# Mutating an antibody against ribonuclease P protein component 4

The target is ribonuclease P protein component 4, from Euryarchaeota.

Target sequence: MVDIVKRRDWEKKEKKKIAIERIDTLFTLAERVARYSPDLAKRYVELALEIQKKAKVKIPRKWKRRYCKRCHTFLIPGVNARVRLRTKRMPHVVITCLECGYIMRYPYLREVKQKRKKAT

Starting antibody Fv, numbered sequentially along each chain: VH: QVQLVQSGAEVKKPGASVKVSCKAFGYTFTDHKIHWVRQAPGQGLEWVGWINPDDGITRYAQKFQGRVTMTRDTSISTAYMELSRLRSDDTAVYYCARNASEHDFPFASWGQGTMVTVSS VL: DIQMTQSPSSVSASVGDRVTIACQASQYVRLSVNWYQQRPGKAPQLLIYAASNLQSGVPSRFSGSGSGTDFTLTINSLQPEDFATYYCQQDLLSPFTFGGGTKLEIK

Every structure and binding effect here is computed, not measured.

## Variant 1: L:L92Y

L:L92Y gives a far worse predicted binder. (L: and H: mark the antibody's light and heavy chains; target residues have no prefix.) The starting leucine, in CDR-L3, rests against C71 while its backbone hydrogen-bonds to R70. With the larger tyrosine, the antibody has no reliable modelled position on the target, so contacts cannot tell us why. The starting design remains the baseline.

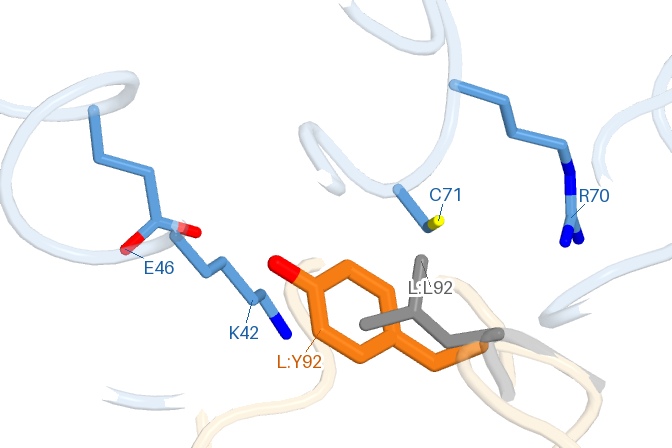
L:L92Y overlaid on the baseline's pose, with the old side chain gray, the new one orange, and target residues K42, E46, R70 and C71 blue. The close-ups each come from a single predicted structure, whose polar contacts are dashed; the description keeps to bonds found in a majority of the models.

## Variant 2: H:H103Q, H:F105L, L:S32Y and L:S94F

I'd call H:H103Q, H:F105L, L:S32Y and L:S94F together a predicted winner for binding, and they become the baseline. L:F94 keeps the backbone-to-backbone hydrogen bond with E99 and trades serine's side-chain bond for a ring lying across E99, C100 and G101. L:Y32 leans on R70, which serine only grazed.

The heavy chain gives ground. Positions H:103 and H:105, which both touched Y102, lose steady contact, and the salt bridge from H:R59 to E99 goes. The new light-chain rings may more than compensate by covering target surface, though no mutation is tested alone.

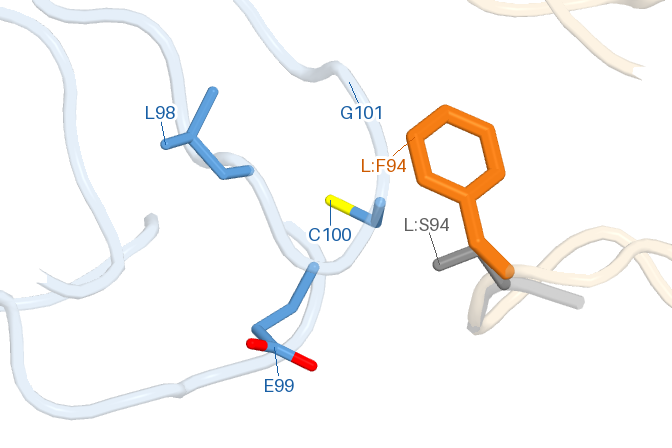
L:S94F beside target residues L98, E99, C100 and G101.

## Variant 3: H:W50N, L:D91E and L:L93N

For the variant with H:W50N, L:D91E and L:L93N, predicted binding strength shrinks sharply, and no convincing complex forms. In the baseline, H:W50 covers G101, L:L93 touches C71 and E99, and L:D91 makes a salt bridge with R70. The asparagines remove hydrophobic surface, while glutamate keeps the charge but holds it farther out. Any of these could spoil the fit.

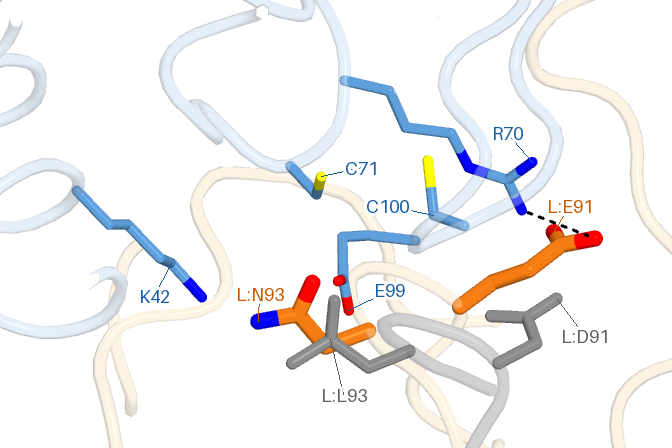
L:L93N and L:D91E near target residues R70, C71 and E99.

## Variant 4: L:F94K

L:F94K leads to a large loss of predicted affinity and leaves the antibody's placement uncertain. This single mutation isolates the ring over E99, C100 and G101. Lysine might look like a good partner for acidic E99, but a flexible, charged chain is probably a poor substitute for a flat, nonpolar face on this stretch.

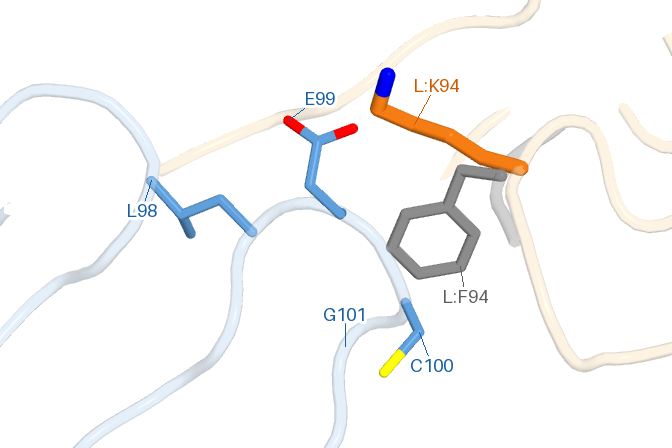
L:F94K with the target segment from L98 to G101.

## Variant 5: L:R30T, L:Y32N and L:D91F

Under L:R30T, L:Y32N and L:D91F, predicted binding is far worse, with no dependable pose. All three original residues engage R70: L:R30 hydrogen-bonds to its backbone and to H72, L:Y32 lies against it, and L:D91 pairs with its charge. Shortening the first two and removing the acid likely dismantles the grip on this loop.

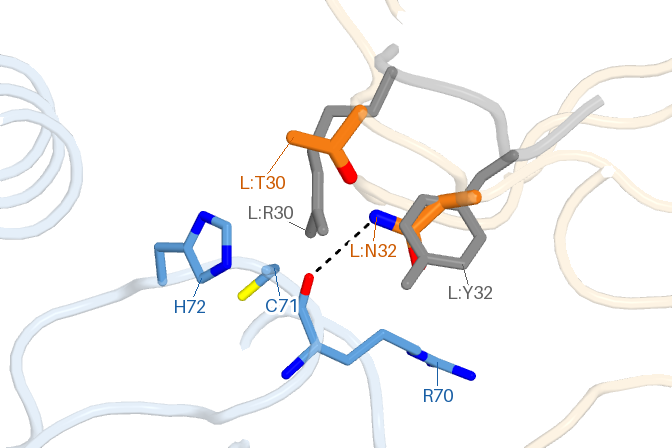
L:R30T and L:Y32N next to target residues R70, C71 and H72.

## Variant 6: L:L92F

L:L92F: essentially no change in predicted binding. Phenylalanine sits against C71 just as leucine does, suggesting that extra nonpolar bulk adds little here. Contacts appear elsewhere, including a salt bridge from H:E102 to R105, but they bring no clear gain, and the baseline keeps its leucine.

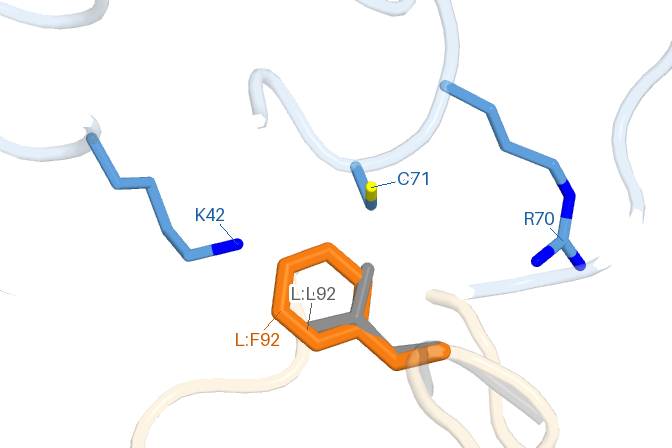
L:L92F among target residues K42, R70 and C71.

## Variant 7: H:I57V, L:R30T, L:Y32F and L:F94W

I'd call the combination of H:I57V, L:R30T, L:Y32F and L:F94W a heavy loser for predicted binding. The model cannot settle on a complex, although most of these swaps look conservative. Valine trims a side chain touching R82 and T96, phenylalanine drops a hydroxyl near R70, and tryptophan may be too large for the patch around C100. Threonine probably cannot reproduce the hydrogen bonds from L:R30 to R70 and H72. The individual effects cannot be separated.

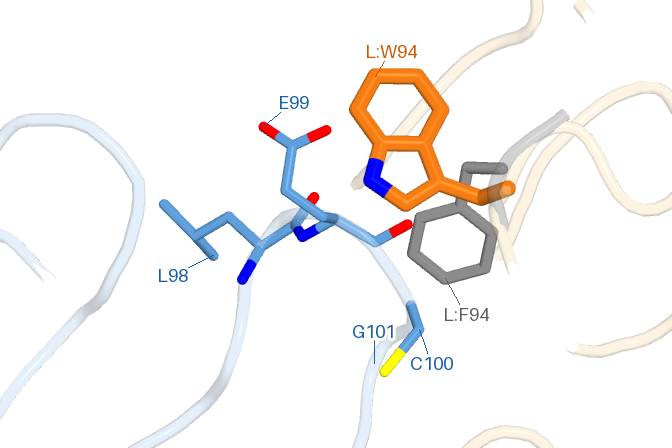
L:F94W superimposed on the baseline's pose, with target residues L98 to G101.

## Variant 8: L:L92Y

For L:L92Y on the present baseline, predicted binding strength grows, and the mutation is carried forward. Tyrosine keeps leucine's contact with C71 and adds a hydrogen bond to that residue's backbone. Since phenylalanine was neutral in the same setting, the hydroxyl is the likely source of the gain.

Yet this same mutation fared very badly in variant 1. Its value depends on the changes from variant 2, which perhaps steady the light chain where tyrosine can make its bond.

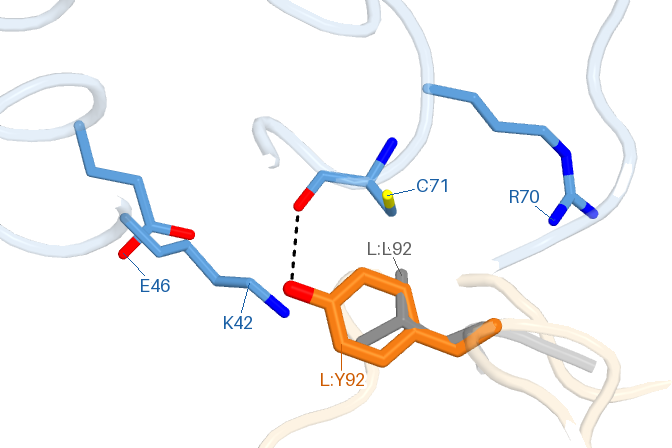
L:L92Y with target residues K42, E46, R70 and C71.

## Variant 9: H:D55N, H:L105P, L:Y92L and L:F94S

Combining H:D55N, H:L105P, L:Y92L and L:F94S yields a loss of predicted affinity. Neutral H:N55 gives up aspartate's salt bridge with R84, while H:P105 still touches R70. The light-chain mutations restore starting residues, removing the hydrogen bond to C71 and the ring spanning L98 to G101. Those losses plausibly outweigh the gains elsewhere, which include a renewed salt bridge between H:R59 and E99.

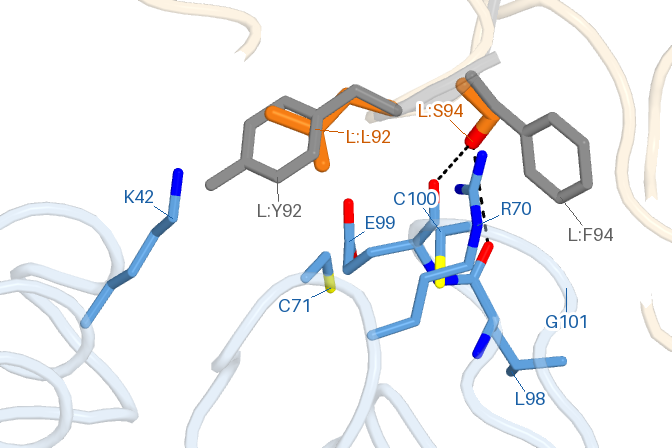
L:Y92L and L:F94S facing target residues R70, C71 and L98 to G101.

## Variant 10: H:T28E, H:K33M and L:Y32D

Under H:T28E, H:K33M and L:Y32D, computed binding is much weaker, and the docking becomes unreliable. In the baseline, H:T28 has no lasting contact, while H:K33 hydrogen-bonds to the G101 backbone and touches I103. Aspartate at L:32 offers R70 an opposite charge but takes away the ring it rests on. That may be a poor trade, though the heavy-chain changes could also be responsible.

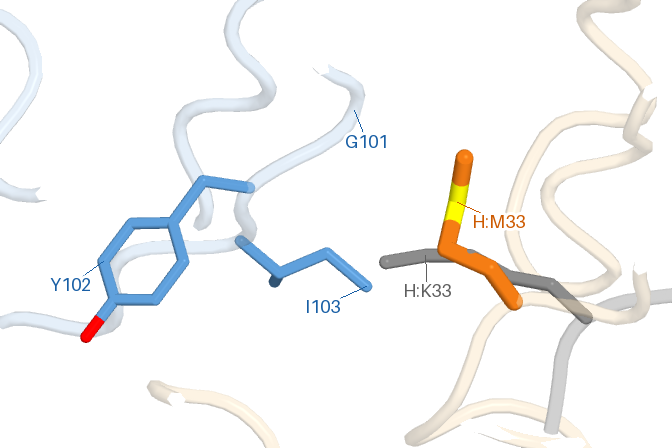
H:K33M beside target residues G101, Y102 and I103.

## Variant 11: H:W50Y and L:Y32L

H:W50Y with L:Y32L: a far worse predicted binder, without a trustworthy pose. Both mutations reduce aromatic surface, over G101 and R70 respectively. Glycine leaves its backbone exposed to a broad ring, and arginine's flat tip often stacks on one, so either change could be costly.

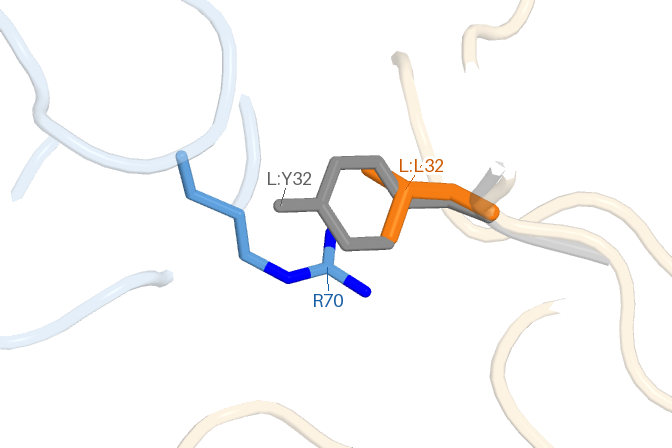
L:Y32L placed on the baseline's pose next to target residue R70.

## Variant 12: H:R59H and H:Q103D

I'd call H:R59H plus H:Q103D a loser for predicted binding, by a wide margin. No well-defined complex remains to inspect. Histidine may be too short to replace H:R59, which touches L98 and hydrogen-bonds to its backbone. Aspartate, meanwhile, puts a shorter, charged group where H:Q103 now meets the ring of Y102.

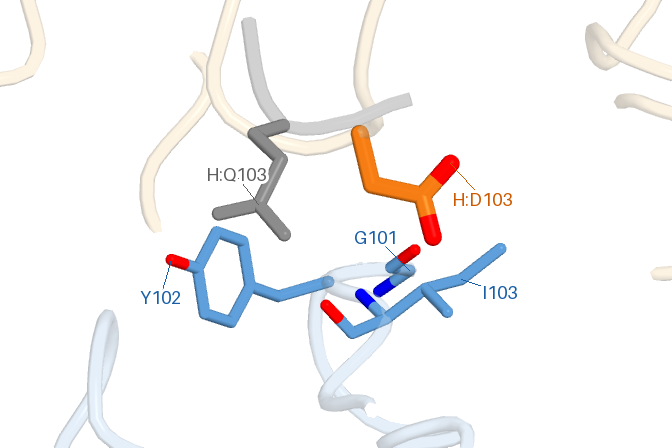
H:Q103D overlaid on the baseline's pose, with target residues G101, Y102 and I103.

## Variant 13: H:K33S and L:L31K

For the H:K33S and L:L31K variant, expected binding strength grows, and both mutations join the baseline. Serine loses lysine's hydrogen bond to G101 and only brushes I103, while L:31 makes no steady contact before or after. However, H:W50 now reaches T96 and L98. A smaller neighbor may let the tryptophan settle more fully on the target, although a contribution from L:K31 cannot be excluded.

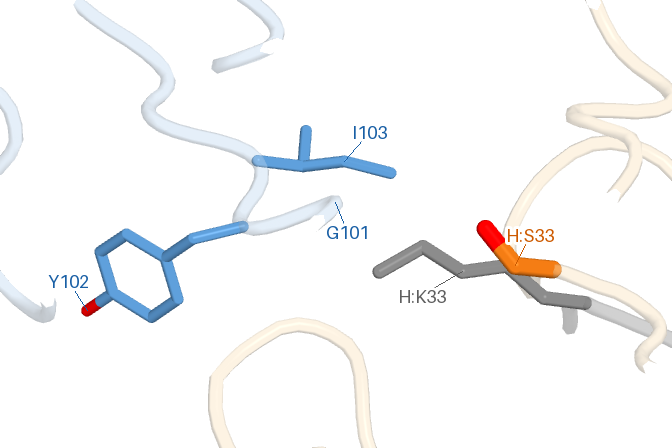
H:K33S near target residues G101, Y102 and I103.

## Variant 14: H:Q103D, L:D91S and L:F94S

H:Q103D, L:D91S and L:F94S bring a steep loss of predicted affinity, with no credible bound arrangement. The serines remove the acid paired with R70 and the ring covering L98 to G101, and aspartate again replaces the glutamine beside Y102. Several parts of the interface probably weaken at once. The variant also pairs L:Y92 with L:S94, as variant 1 did.

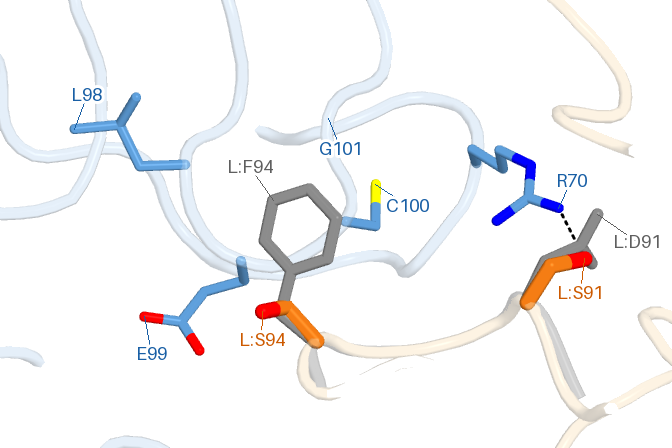
L:F94S and L:D91S with target residues R70 and L98 to G101.

## Variant 15: H:P106Y, H:A108P and L:Y32W

Under H:P106Y, H:A108P and L:Y32W, predicted binding is better, making this the new baseline. L:W32 keeps a ring against R70 and adds a hydrogen bond to its backbone, which suits tryptophan's ring NH.

Neither heavy-chain position has steady target contact before or after, but moving a proline may reshape CDR-H3. In that loop, H:E102 gains a backbone-to-backbone hydrogen bond with I103, and H:L105 reaches C100. Elsewhere, H:D54 loses a salt bridge with R84. The net gain could come from either chain.

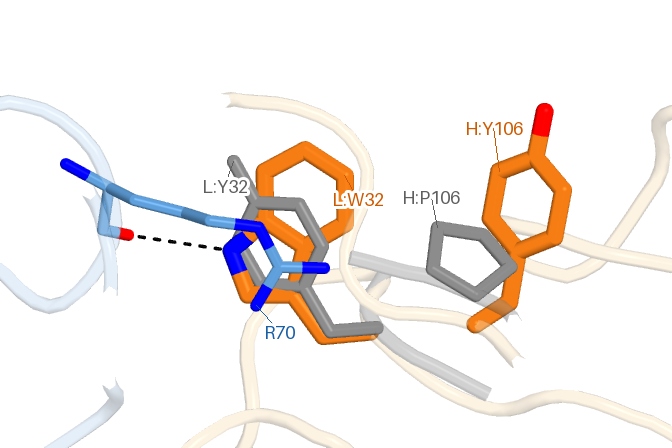
L:Y32W and H:P106Y shown with target residue R70.

## Variant 16: H:E102T, H:Q103Y and L:F94L

H:E102T, H:Q103Y and L:F94L: a much poorer predicted binder. H:T102 still touches I103 but loses the backbone bond to it and the salt bridge with R105. H:Y103 gains contact with R70 while giving up glutamine's hydrogen bond to I103. L:L94 keeps its hold on E99 and C100 but no longer covers L98 or G101.

H:W50 also slips off L98, and H:L105 and L:F96 leave C100. Together these changes suggest a general loosening of the interface's center.

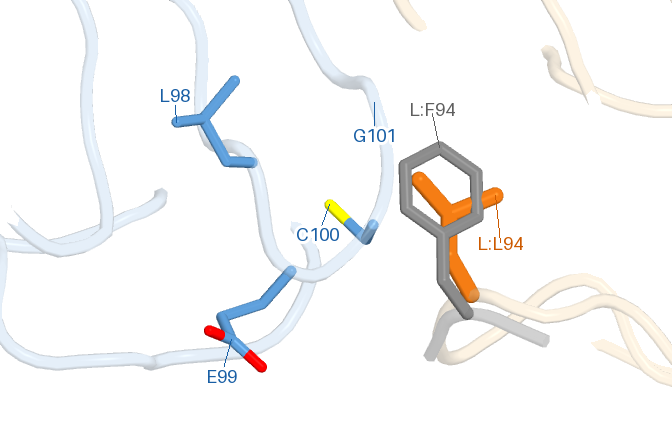
L:F94L against target residues L98, E99, C100 and G101.

## Variant 17: H:D54Y, L:R30G and L:L93I

I'd call H:D54Y, L:R30G and L:L93I a losing combination for predicted binding. H:Y54 contacts R84 and hydrogen-bonds to R86, but cannot keep aspartate's salt bridge with R86. Glycine at L:30 abandons R70 and H72, and L:W32 loses its own hydrogen bond to R70. L:I93 retains C71 but lets go of E99. Although H:R59 regains its salt bridge with E99, that apparently does not cover the losses.

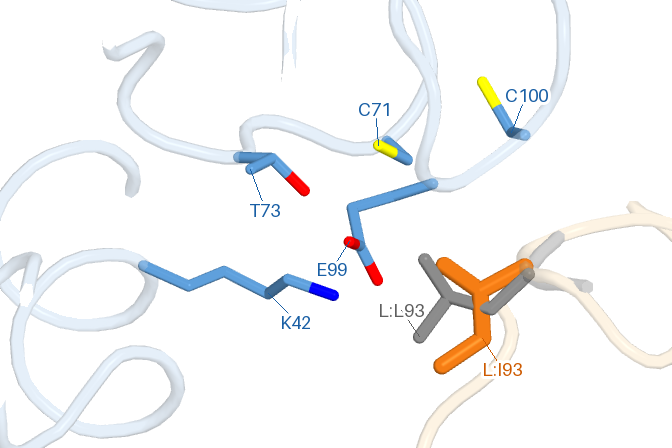
L:L93I among target residues C71, T73, E99 and C100.

## The final design

The best design is variant 15, which has a confidently modelled interface and is predicted to bind far better than the start. It carries H:K33S, H:H103Q, H:F105L, H:P106Y and H:A108P, along with L:L31K, L:S32W, L:L92Y and L:S94F.

Final sequence: VH: QVQLVQSGAEVKKPGASVKVSCKAFGYTFTDHSIHWVRQAPGQGLEWVGWINPDDGITRYAQKFQGRVTMTRDTSISTAYMELSRLRSDDTAVYYCARNASEQDLYFPSWGQGTMVTVSS VL: DIQMTQSPSSVSASVGDRVTIACQASQYVRKWVNWYQQRPGKAPQLLIYAASNLQSGVPSRFSGSGSGTDFTLTINSLQPEDFATYYCQQDYLFPFTFGGGTKLEIK

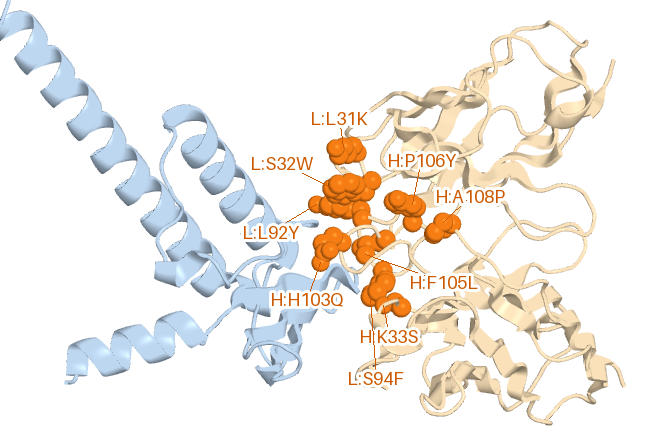
The whole final complex, with the target pale blue, the antibody pale orange, and side chains that differ from the start as orange spheres.

## What this target wants from a binder

Around the loop from R70 to H72, the predictions favor rings supported by polar contacts. That means aspartate at L:91 for the charge of R70, tryptophan at L:32 to lie against it, and a long arginine at L:30 to reach its backbone and H72. Leucine at L:93 and tyrosine at L:92 meet C71, though the tyrosine helps only in a suitable background.

From L98 to G101, they favor broad nonpolar cover from L:F94 and H:W50, assisted by L:F96 and H:L105, with H:R59 against L98 and possibly a small residue at H:33. Farther along, H:E102 and H:Q103 hydrogen-bond to the I103 backbone. The target's strand arginines are best met by acids: H:D55 for R82 and R84, H:D54 for R86, and H:E102 for R105.

The clearest thing to avoid is lysine at L:94. Evidence from combined mutations also argues against other replacements for that phenylalanine, shrinking H:W50, shortening L:R30, removing the ring at L:32, or neutralizing the acids that face the target's arginines.